Scientist: The target is Excinuclease ABC subunit C, from bacteria, and the sequence used may be just one domain of it.
Target sequence: MITQMQEKQIRSGSIAGWWVYLLRLKDNSLYCGITNDPERRLKQHNQGTASRYTRTRLPAQMVFKAPCPDRPAALKLEKQIKGLKKIQKEIMVKSGRLPTFLSEAK
Starting nanobody, numbered sequentially along the chain: QVQLQESGGGLVQAGGSLRLSCAASGNISNIISMGWYRQAPGKEREFVAAIYFLGLKFYADSVKGRFTISRDNAKNTVYLQMNSLKPEDTAVYYCASNAGEYWGQGTQVTVSS
Every structure and every binding effect discussed here comes from a computer model's judgement of the interface, not from a laboratory measurement. First trial: what is the expected affinity change for the Phe58→Val variant, in CDR2?

Colleague: A large predicted increase, so Val58 is carried forward. In the starting design, the binder's Phe58 lies against the target's Ala73 and Lys76. Val58 keeps only Ala73. Nearby, the binder's Leu54 picks up Ile81 and Leu84, while Leu56 lets go of Gln80. The likely reason is size: a small, greasy side chain seems to suit the small Ala73 better than a bulky ring does.

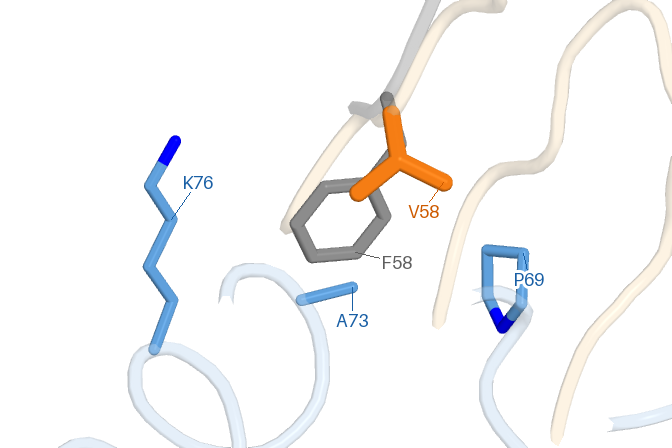
Close-up of Phe58→Val, with the old side chain in gray, the new one in orange and the target's Pro69, Ala73 and Lys76 in blue. These views use one predicted model apiece and draw its polar contacts as dashes; the text goes by what most predictions agree on, which may be fewer bonds.

Scientist: Next is Ala99→Met, in CDR3. Does the binder become less sticky toward the target?

Colleague: No, it is predicted to become stickier, by a clear margin, and Met99 joins the running best. Residue 99 bonds backbone to backbone with the target's Ile15 both before and after. Ala99 touches only Pro67, whereas Met99 covers Pro67 and Pro69. The binder's Ile51 loses Phe101 along the way. The longer hydrophobic side chain probably helps by covering more of this proline-lined surface.

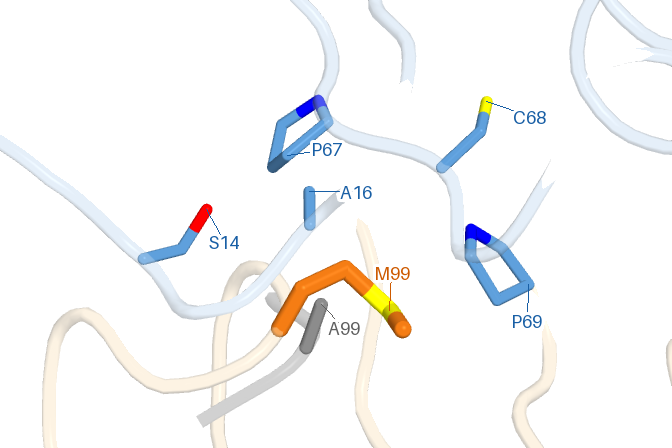
Close-up of Ala99→Met, with the target's Ser14, Ala16, Pro67, Cys68 and Pro69.

Scientist: Back in CDR2, does Leu54→Asp render the binder less effective at binding the target?

Colleague: Yes, much less effective, according to the prediction, so Leu54 stays. In the running best it rests on the target's Gln80, Ile81 and Leu84. With Asp54 the model finds no placement it trusts, so there are no new contacts to read. A negative charge is a poor match for Ile81 and Leu84, which probably explains the drop.

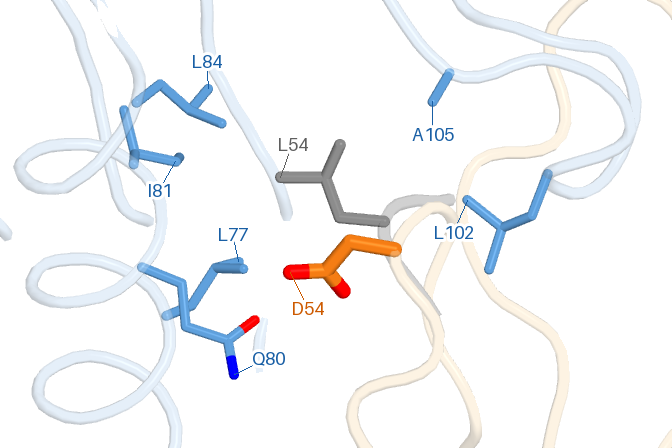
Close-up of Leu54→Asp, with the target's Leu77, Gln80, Ile81, Leu84, Leu102 and Ala105.

Scientist: In CDR3, what is the expected affinity change for Met99→Thr?

Colleague: A decrease, plain but not drastic, so Met99 stays. Thr99 gives up the backbone pairing with Ile15. Its side chain hydrogen-bonds to the backbone of Pro67 instead, and it touches Ala16, Pro67, Cys68 and Pro69. The binder's Phe53 also loses Phe64. Thr99 touches more residues than Met99 did, so counting neighbors would mislead here. Thr is smaller and more polar, which may be why it serves this surface less well.

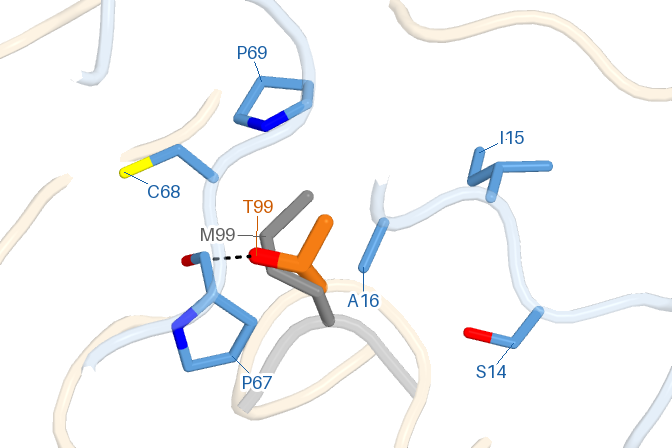
Close-up of Met99→Thr, with the target's Ser14, Ile15, Ala16, Pro67, Cys68 and Pro69.

Scientist: Over in CDR1, with Ile31→Phe, does the binder become less sticky?

Colleague: No, stickier: the model predicts a clear gain, and Phe31 enters the running best. The contacts don't explain it. Ile31 only grazes the target's Gly96 and Leu98, and Phe31 only grazes Leu98. The binder shifts on the target, and its Ser29 loses Arg97. I'd take the gain as predicted and leave the cause open.

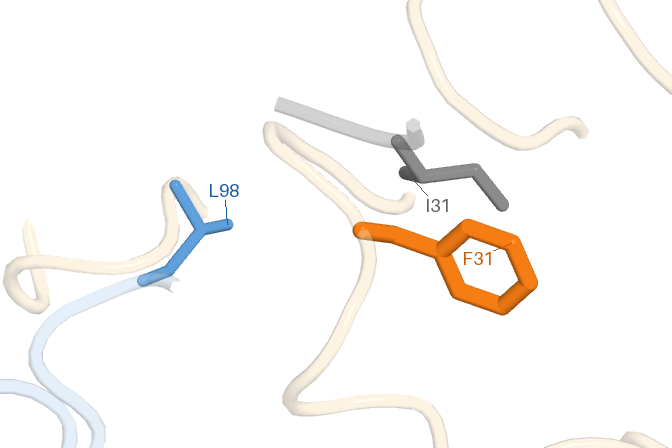
Close-up of Ile31→Phe, with the target's Leu98.

Scientist: Now a CDR2 mutation, Tyr52→Leu. Does it render the binder less effective?

Colleague: Yes, far less effective in the prediction, and Tyr52 is kept. Its side chain hydrogen-bonds to the backbone of the target's Pro67, and it packs against Cys68 and Leu77. Leu52 reaches only Pro69. The pose moves too: Ile32 loses Phe64, Phe53 loses Pro99, and Leu54 trades Ile81 for Leu77, although Met99 gains Cys68. Leu is greasy but has neither a ring nor a polar group, so it cannot replace that hydrogen bond.

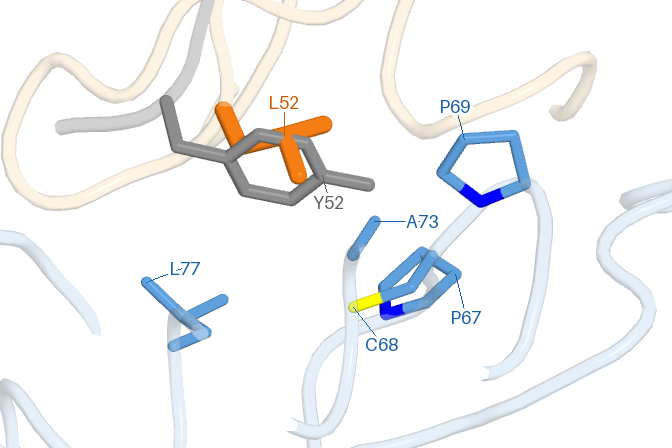
Close-up of Tyr52→Leu, with the target's Pro67, Cys68, Pro69, Ala73 and Leu77.

Scientist: One residue along, what is the expected affinity change for Phe53→Gln?

Colleague: A large decrease, so Phe53 stays. It sits among the target's Ile81, Met92, Leu98 and Pro99. Gln53 keeps only Leu98, adding a side-chain hydrogen bond to that residue's backbone. As the binder shifts, Tyr52 loses Cys68, and Leu54 swaps Ile81 and Leu84 for Leu98 and Pro99. Asn30 does gain a hydrogen bond to Arg97. A polar side chain is probably a poor stand-in for an aromatic ring in such greasy company.

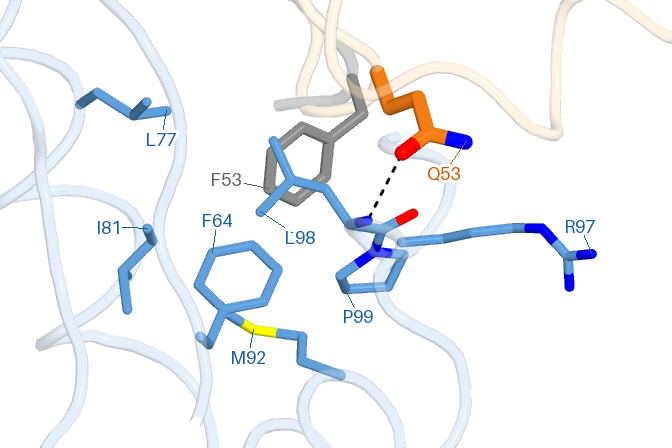
Close-up of Phe53→Gln, with the target's Phe64, Leu77, Ile81, Met92, Arg97, Leu98 and Pro99.

Scientist: Returning to position 52, does Tyr52→Gly make the binder less sticky?

Colleague: Yes, much less sticky, by the model's estimate, and the running best is unchanged. Gly has no side chain to offer Cys68 and Leu77, or to bond with the backbone of Pro67. The model has no dependable pose for this variant, so the loss of those contacts is an inference rather than something seen.

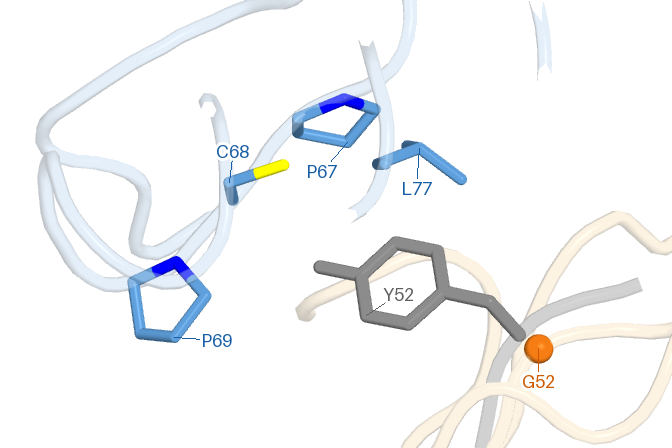
Close-up of Tyr52→Gly, with the variant laid onto the earlier design's pose and the target's Pro67, Cys68, Pro69 and Leu77.

Scientist: And Leu54→Val, which stays hydrophobic? Is the binder less effective with it?

Colleague: Yes, far less effective, as predicted, so Leu54 remains. Val54 still touches Gln80, but it meets Leu98 and Pro99 in place of Ile81 and Leu84. The pose shifts, and the neighboring Phe53 loses Ile81 and Met92. Ser29 gains a hydrogen bond from its backbone to Arg97, which evidently doesn't compensate. Val is shorter than Leu, so it may simply not fill this spot.

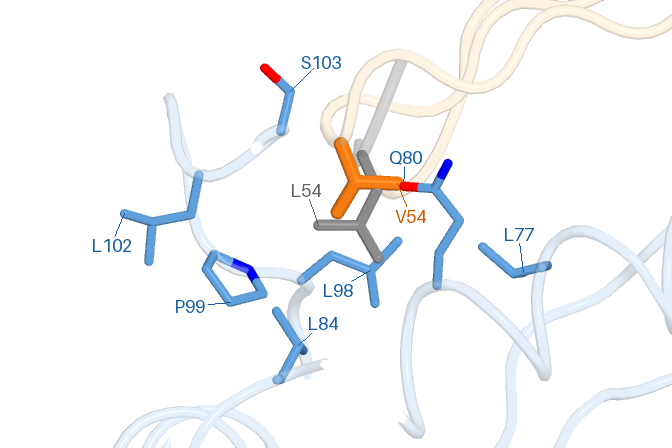
Close-up of Leu54→Val, with the target's Leu77, Gln80, Leu84, Leu98, Pro99, Leu102 and Ser103.

Scientist: Next door, what is the expected affinity change for Gly55→Leu?

Colleague: A large decrease, so Gly55 is retained. Neither Gly55 nor Leu55 holds a lasting contact with the target, so any harm is indirect. The binder moves, Leu54 loses Ile81, and Met99 gains Cys68. One plausible reading is that the added bulk disturbs the loop that carries Leu54.

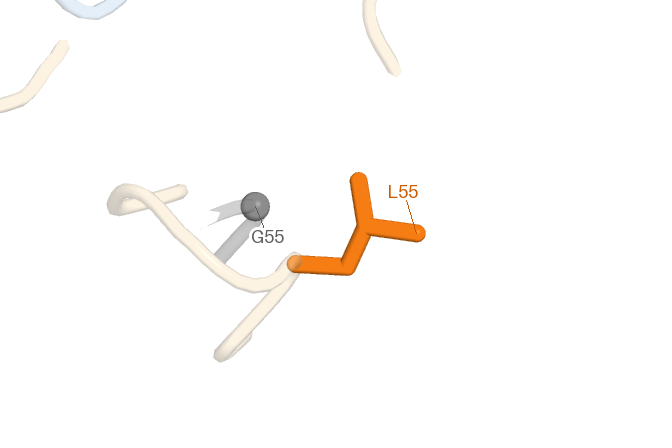
Close-up of Gly55→Leu, where no target residue is close enough to be drawn.

Scientist: In CDR3 again, with Met99→Ser, does the binder become less sticky?

Colleague: Yes, clearly less sticky in the prediction, and Met99 holds its place. Ser99 touches only Pro67, with a side-chain hydrogen bond to its backbone. The backbone pairing with Ile15 and the contact with Pro69 both go. The pose shifts, and Asn73 of the binder gains a hydrogen bond to the backbone of Phe101. As with Thr, a small polar side chain probably covers this surface less well than Met.

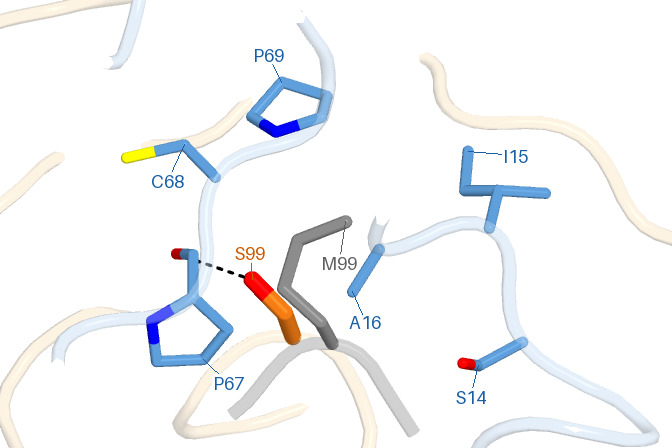
Close-up of Met99→Ser, with the target's Ser14, Ile15, Ala16, Pro67, Cys68 and Pro69.

Scientist: In CDR1, does Ile32→Phe render the binder less effective?

Colleague: Yes, the model expects a plain loss, so Ile32 stays. It touches the target's Phe64, Ala66, Pro67 and Leu98, and Phe32 keeps all of these but Phe64. The pose shifts so that Phe31, Met34 and Arg71 of the binder all gain Phe101, yet the prediction still falls. The larger ring may fit this spot less well than Ile.

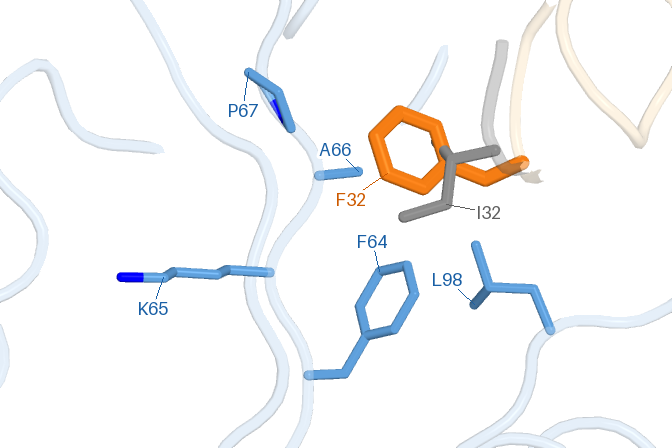
Close-up of Ile32→Phe, with the target's Phe64, Lys65, Ala66, Pro67 and Leu98.

Scientist: What is the expected affinity change for Val58→Phe, which restores the original CDR2 residue in the running best?

Colleague: A decrease, a plain one, so Val58 stays. Phe58 regains Lys76 beside Ala73. Leu54 gains Pro99, Leu56 gains Gln80, and Lys57 forms a salt bridge with Glu104, while Phe47 loses Pro69. Despite those gains, the smaller residue is again preferred, which agrees with the first trial.

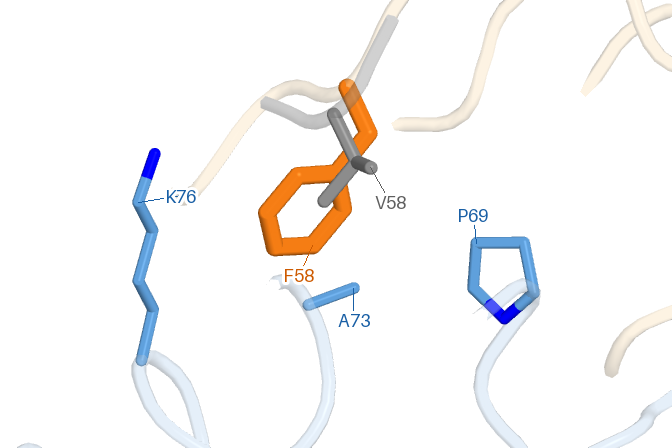
Close-up of Val58→Phe, with the target's Pro69, Ala73 and Lys76.

Scientist: Tyr52→Trp keeps an aromatic ring. Does the binder become less sticky?

Colleague: Yes, much less sticky, the model predicts, and Tyr52 stays. No trustworthy pose emerges, so the new contacts are unknown. Trp is bulkier than Tyr and lacks its hydroxyl group, so an aromatic ring alone appears not to be enough.

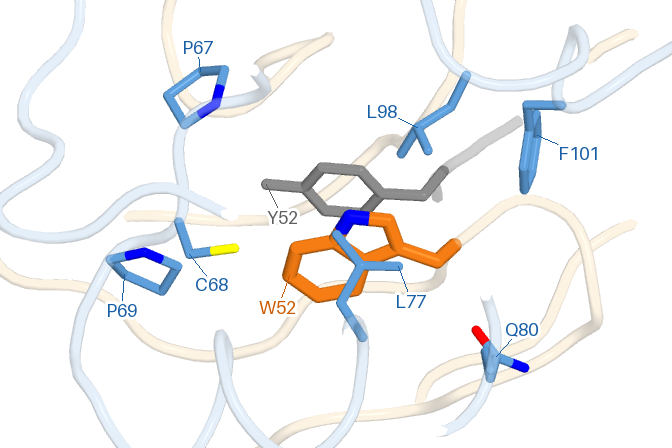
Close-up of Tyr52→Trp, with the target's Pro67, Cys68, Pro69, Leu77, Gln80, Leu98 and Phe101.

Scientist: Does Leu54→Glu render the binder less effective?

Colleague: Yes, the predicted loss is large, and Leu54 stays. Once more the model cannot place the variant with confidence. Glu is longer than Asp but carries the same negative charge, still ill suited to Ile81 and Leu84.

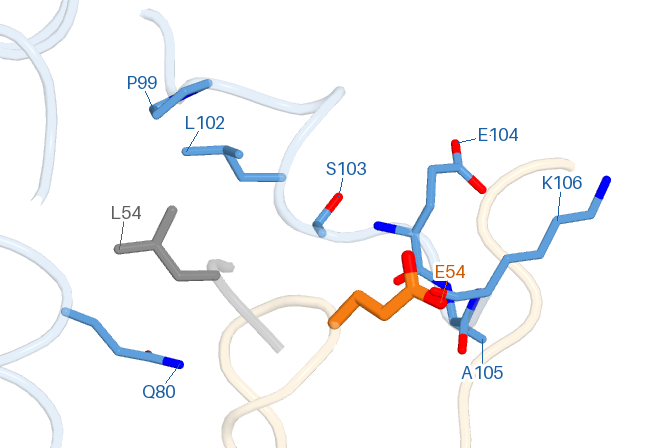
Close-up of Leu54→Glu, with the variant laid onto the earlier design's pose and the target's Gln80, Pro99, Leu102, Ser103, Glu104, Ala105 and Lys106.

Scientist: What is the expected affinity change for Tyr52→Asp?

Colleague: A large decrease, leaving the running best as it was. There is no reliable pose to examine. Asp brings a charge and no ring, probably a bad exchange beside Cys68 and Leu77.

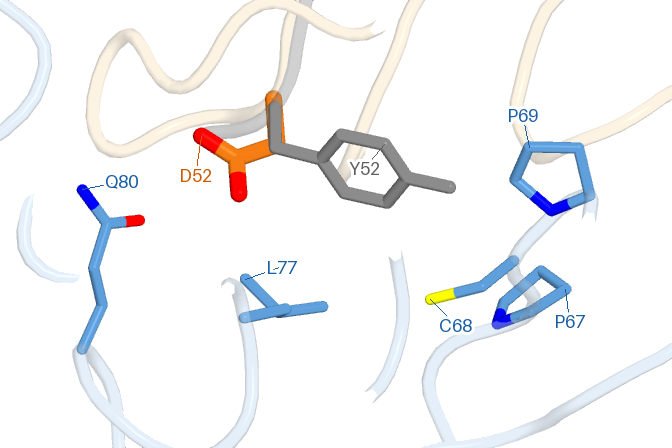
Close-up of Tyr52→Asp, with the variant laid onto the earlier design's pose and the target's Pro67, Cys68, Pro69, Leu77 and Gln80.

Scientist: Tyr52→Asn is polar but uncharged. Is the binder less sticky with it?

Colleague: Yes, far less sticky, again by prediction, so Tyr52 stays. The pose is too uncertain to interpret. Asn can form hydrogen bonds, but it has no ring to lay against Cys68 and Leu77, so removing the charge isn't sufficient.

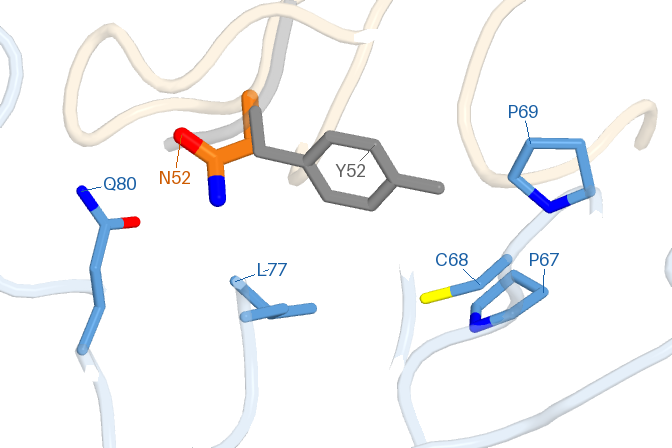
Close-up of Tyr52→Asn, with the variant laid onto the earlier design's pose and the target's Pro67, Cys68, Pro69, Leu77 and Gln80.

Scientist: Does Phe53→Val, a hydrophobic swap, render the binder less effective?

Colleague: Yes, much less effective in the model's view, and Phe53 stays. Val53 holds on to Leu98 but loses Ile81, Met92 and Pro99. In the shifted pose Ile32 loses Phe64, and Leu54 exchanges Ile81 for Leu98, while Met99 gains Cys68. Val is probably too small to span what Phe covers.

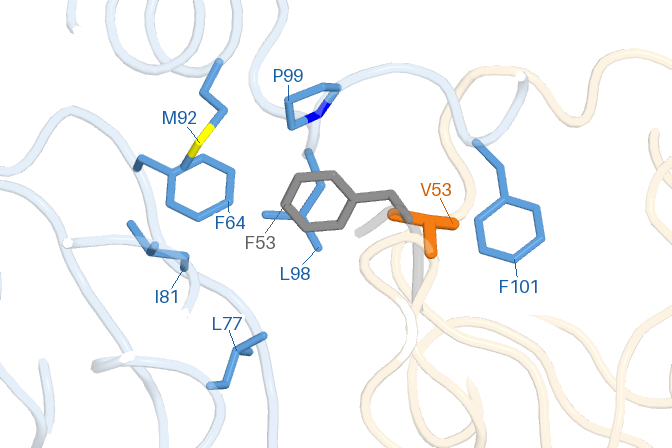
Close-up of Phe53→Val, with the target's Phe64, Leu77, Ile81, Met92, Leu98, Pro99 and Phe101.

Scientist: And what is the expected affinity change for Tyr52→Val?

Colleague: A large decrease, so Tyr52 is kept. No confident placement is available. Val is small and greasy, with neither the ring nor the hydrogen-bonding ability of Tyr.

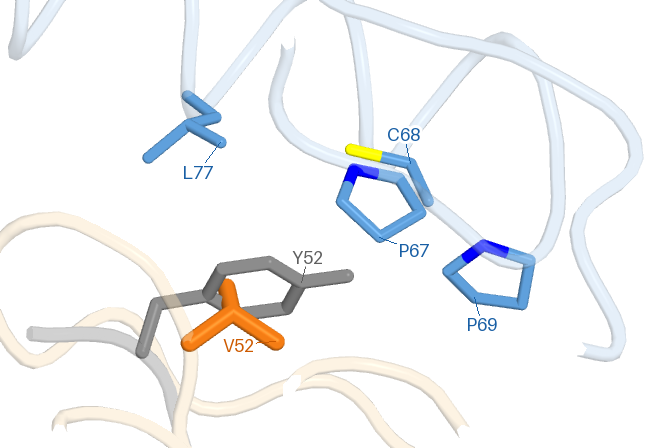
Close-up of Tyr52→Val, with the variant laid onto the earlier design's pose and the target's Pro67, Cys68, Pro69 and Leu77.

Scientist: Which design stands as the overall best, then?

Colleague: The one carrying Phe58→Val, Ala99→Met and Ile31→Phe, predicted to bind far better than the start.
Final nanobody: QVQLQESGGGLVQAGGSLRLSCAASGNISNFISMGWYRQAPGKEREFVAAIYFLGLKVYADSVKGRFTISRDNAKNTVYLQMNSLKPEDTAVYYCASNMGEYWGQGTQVTVSS

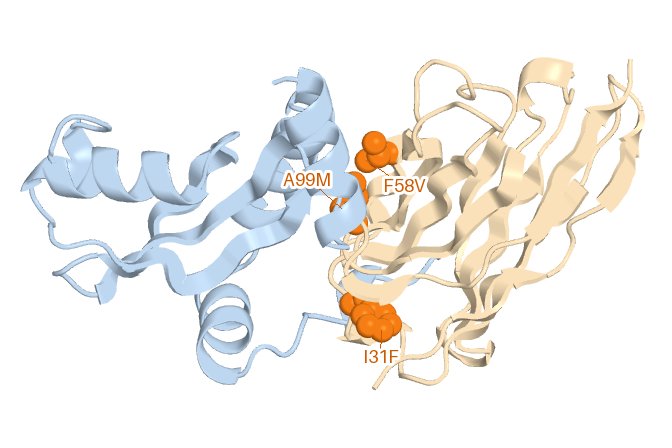
The whole final complex, with the target in pale blue, the binder in pale orange and the side chains that differ from the start as orange spheres.

Scientist: So what does this target want from a binder?

Colleague: The predictions favor a greasy CDR2 centered on three residues. Position 52 wants Tyr, which pairs a ring against Cys68 and Leu77 with a hydrogen bond to the backbone of Pro67; all six replacements tried there fare far worse. Position 53 wants the broad aromatic Phe among Ile81, Met92, Leu98 and Pro99, since neither Gln nor Val substitutes. Position 54 wants Leu against Gln80, Ile81 and Leu84: acids fail there, and so does the shorter Val.

Around that core, small Val at 58 beats Phe against Ala73, in both directions tested. At 99, Met does better than Ala, Thr or Ser beside Pro67 and Pro69. Ile is favored over Phe at 32, and Phe over Ile at 31, though the contacts leave that last preference unexplained.

What to avoid is charge at 52 or 54, a polar side chain at 53, small polar ones at 99, and Leu's bulk at Gly55. Tyr37, Phe47, Leu56 and Trp103 also touch the target in the final model, but no mutation tests them, so their importance remains open. So does the larger question of whether any of these designs truly binds.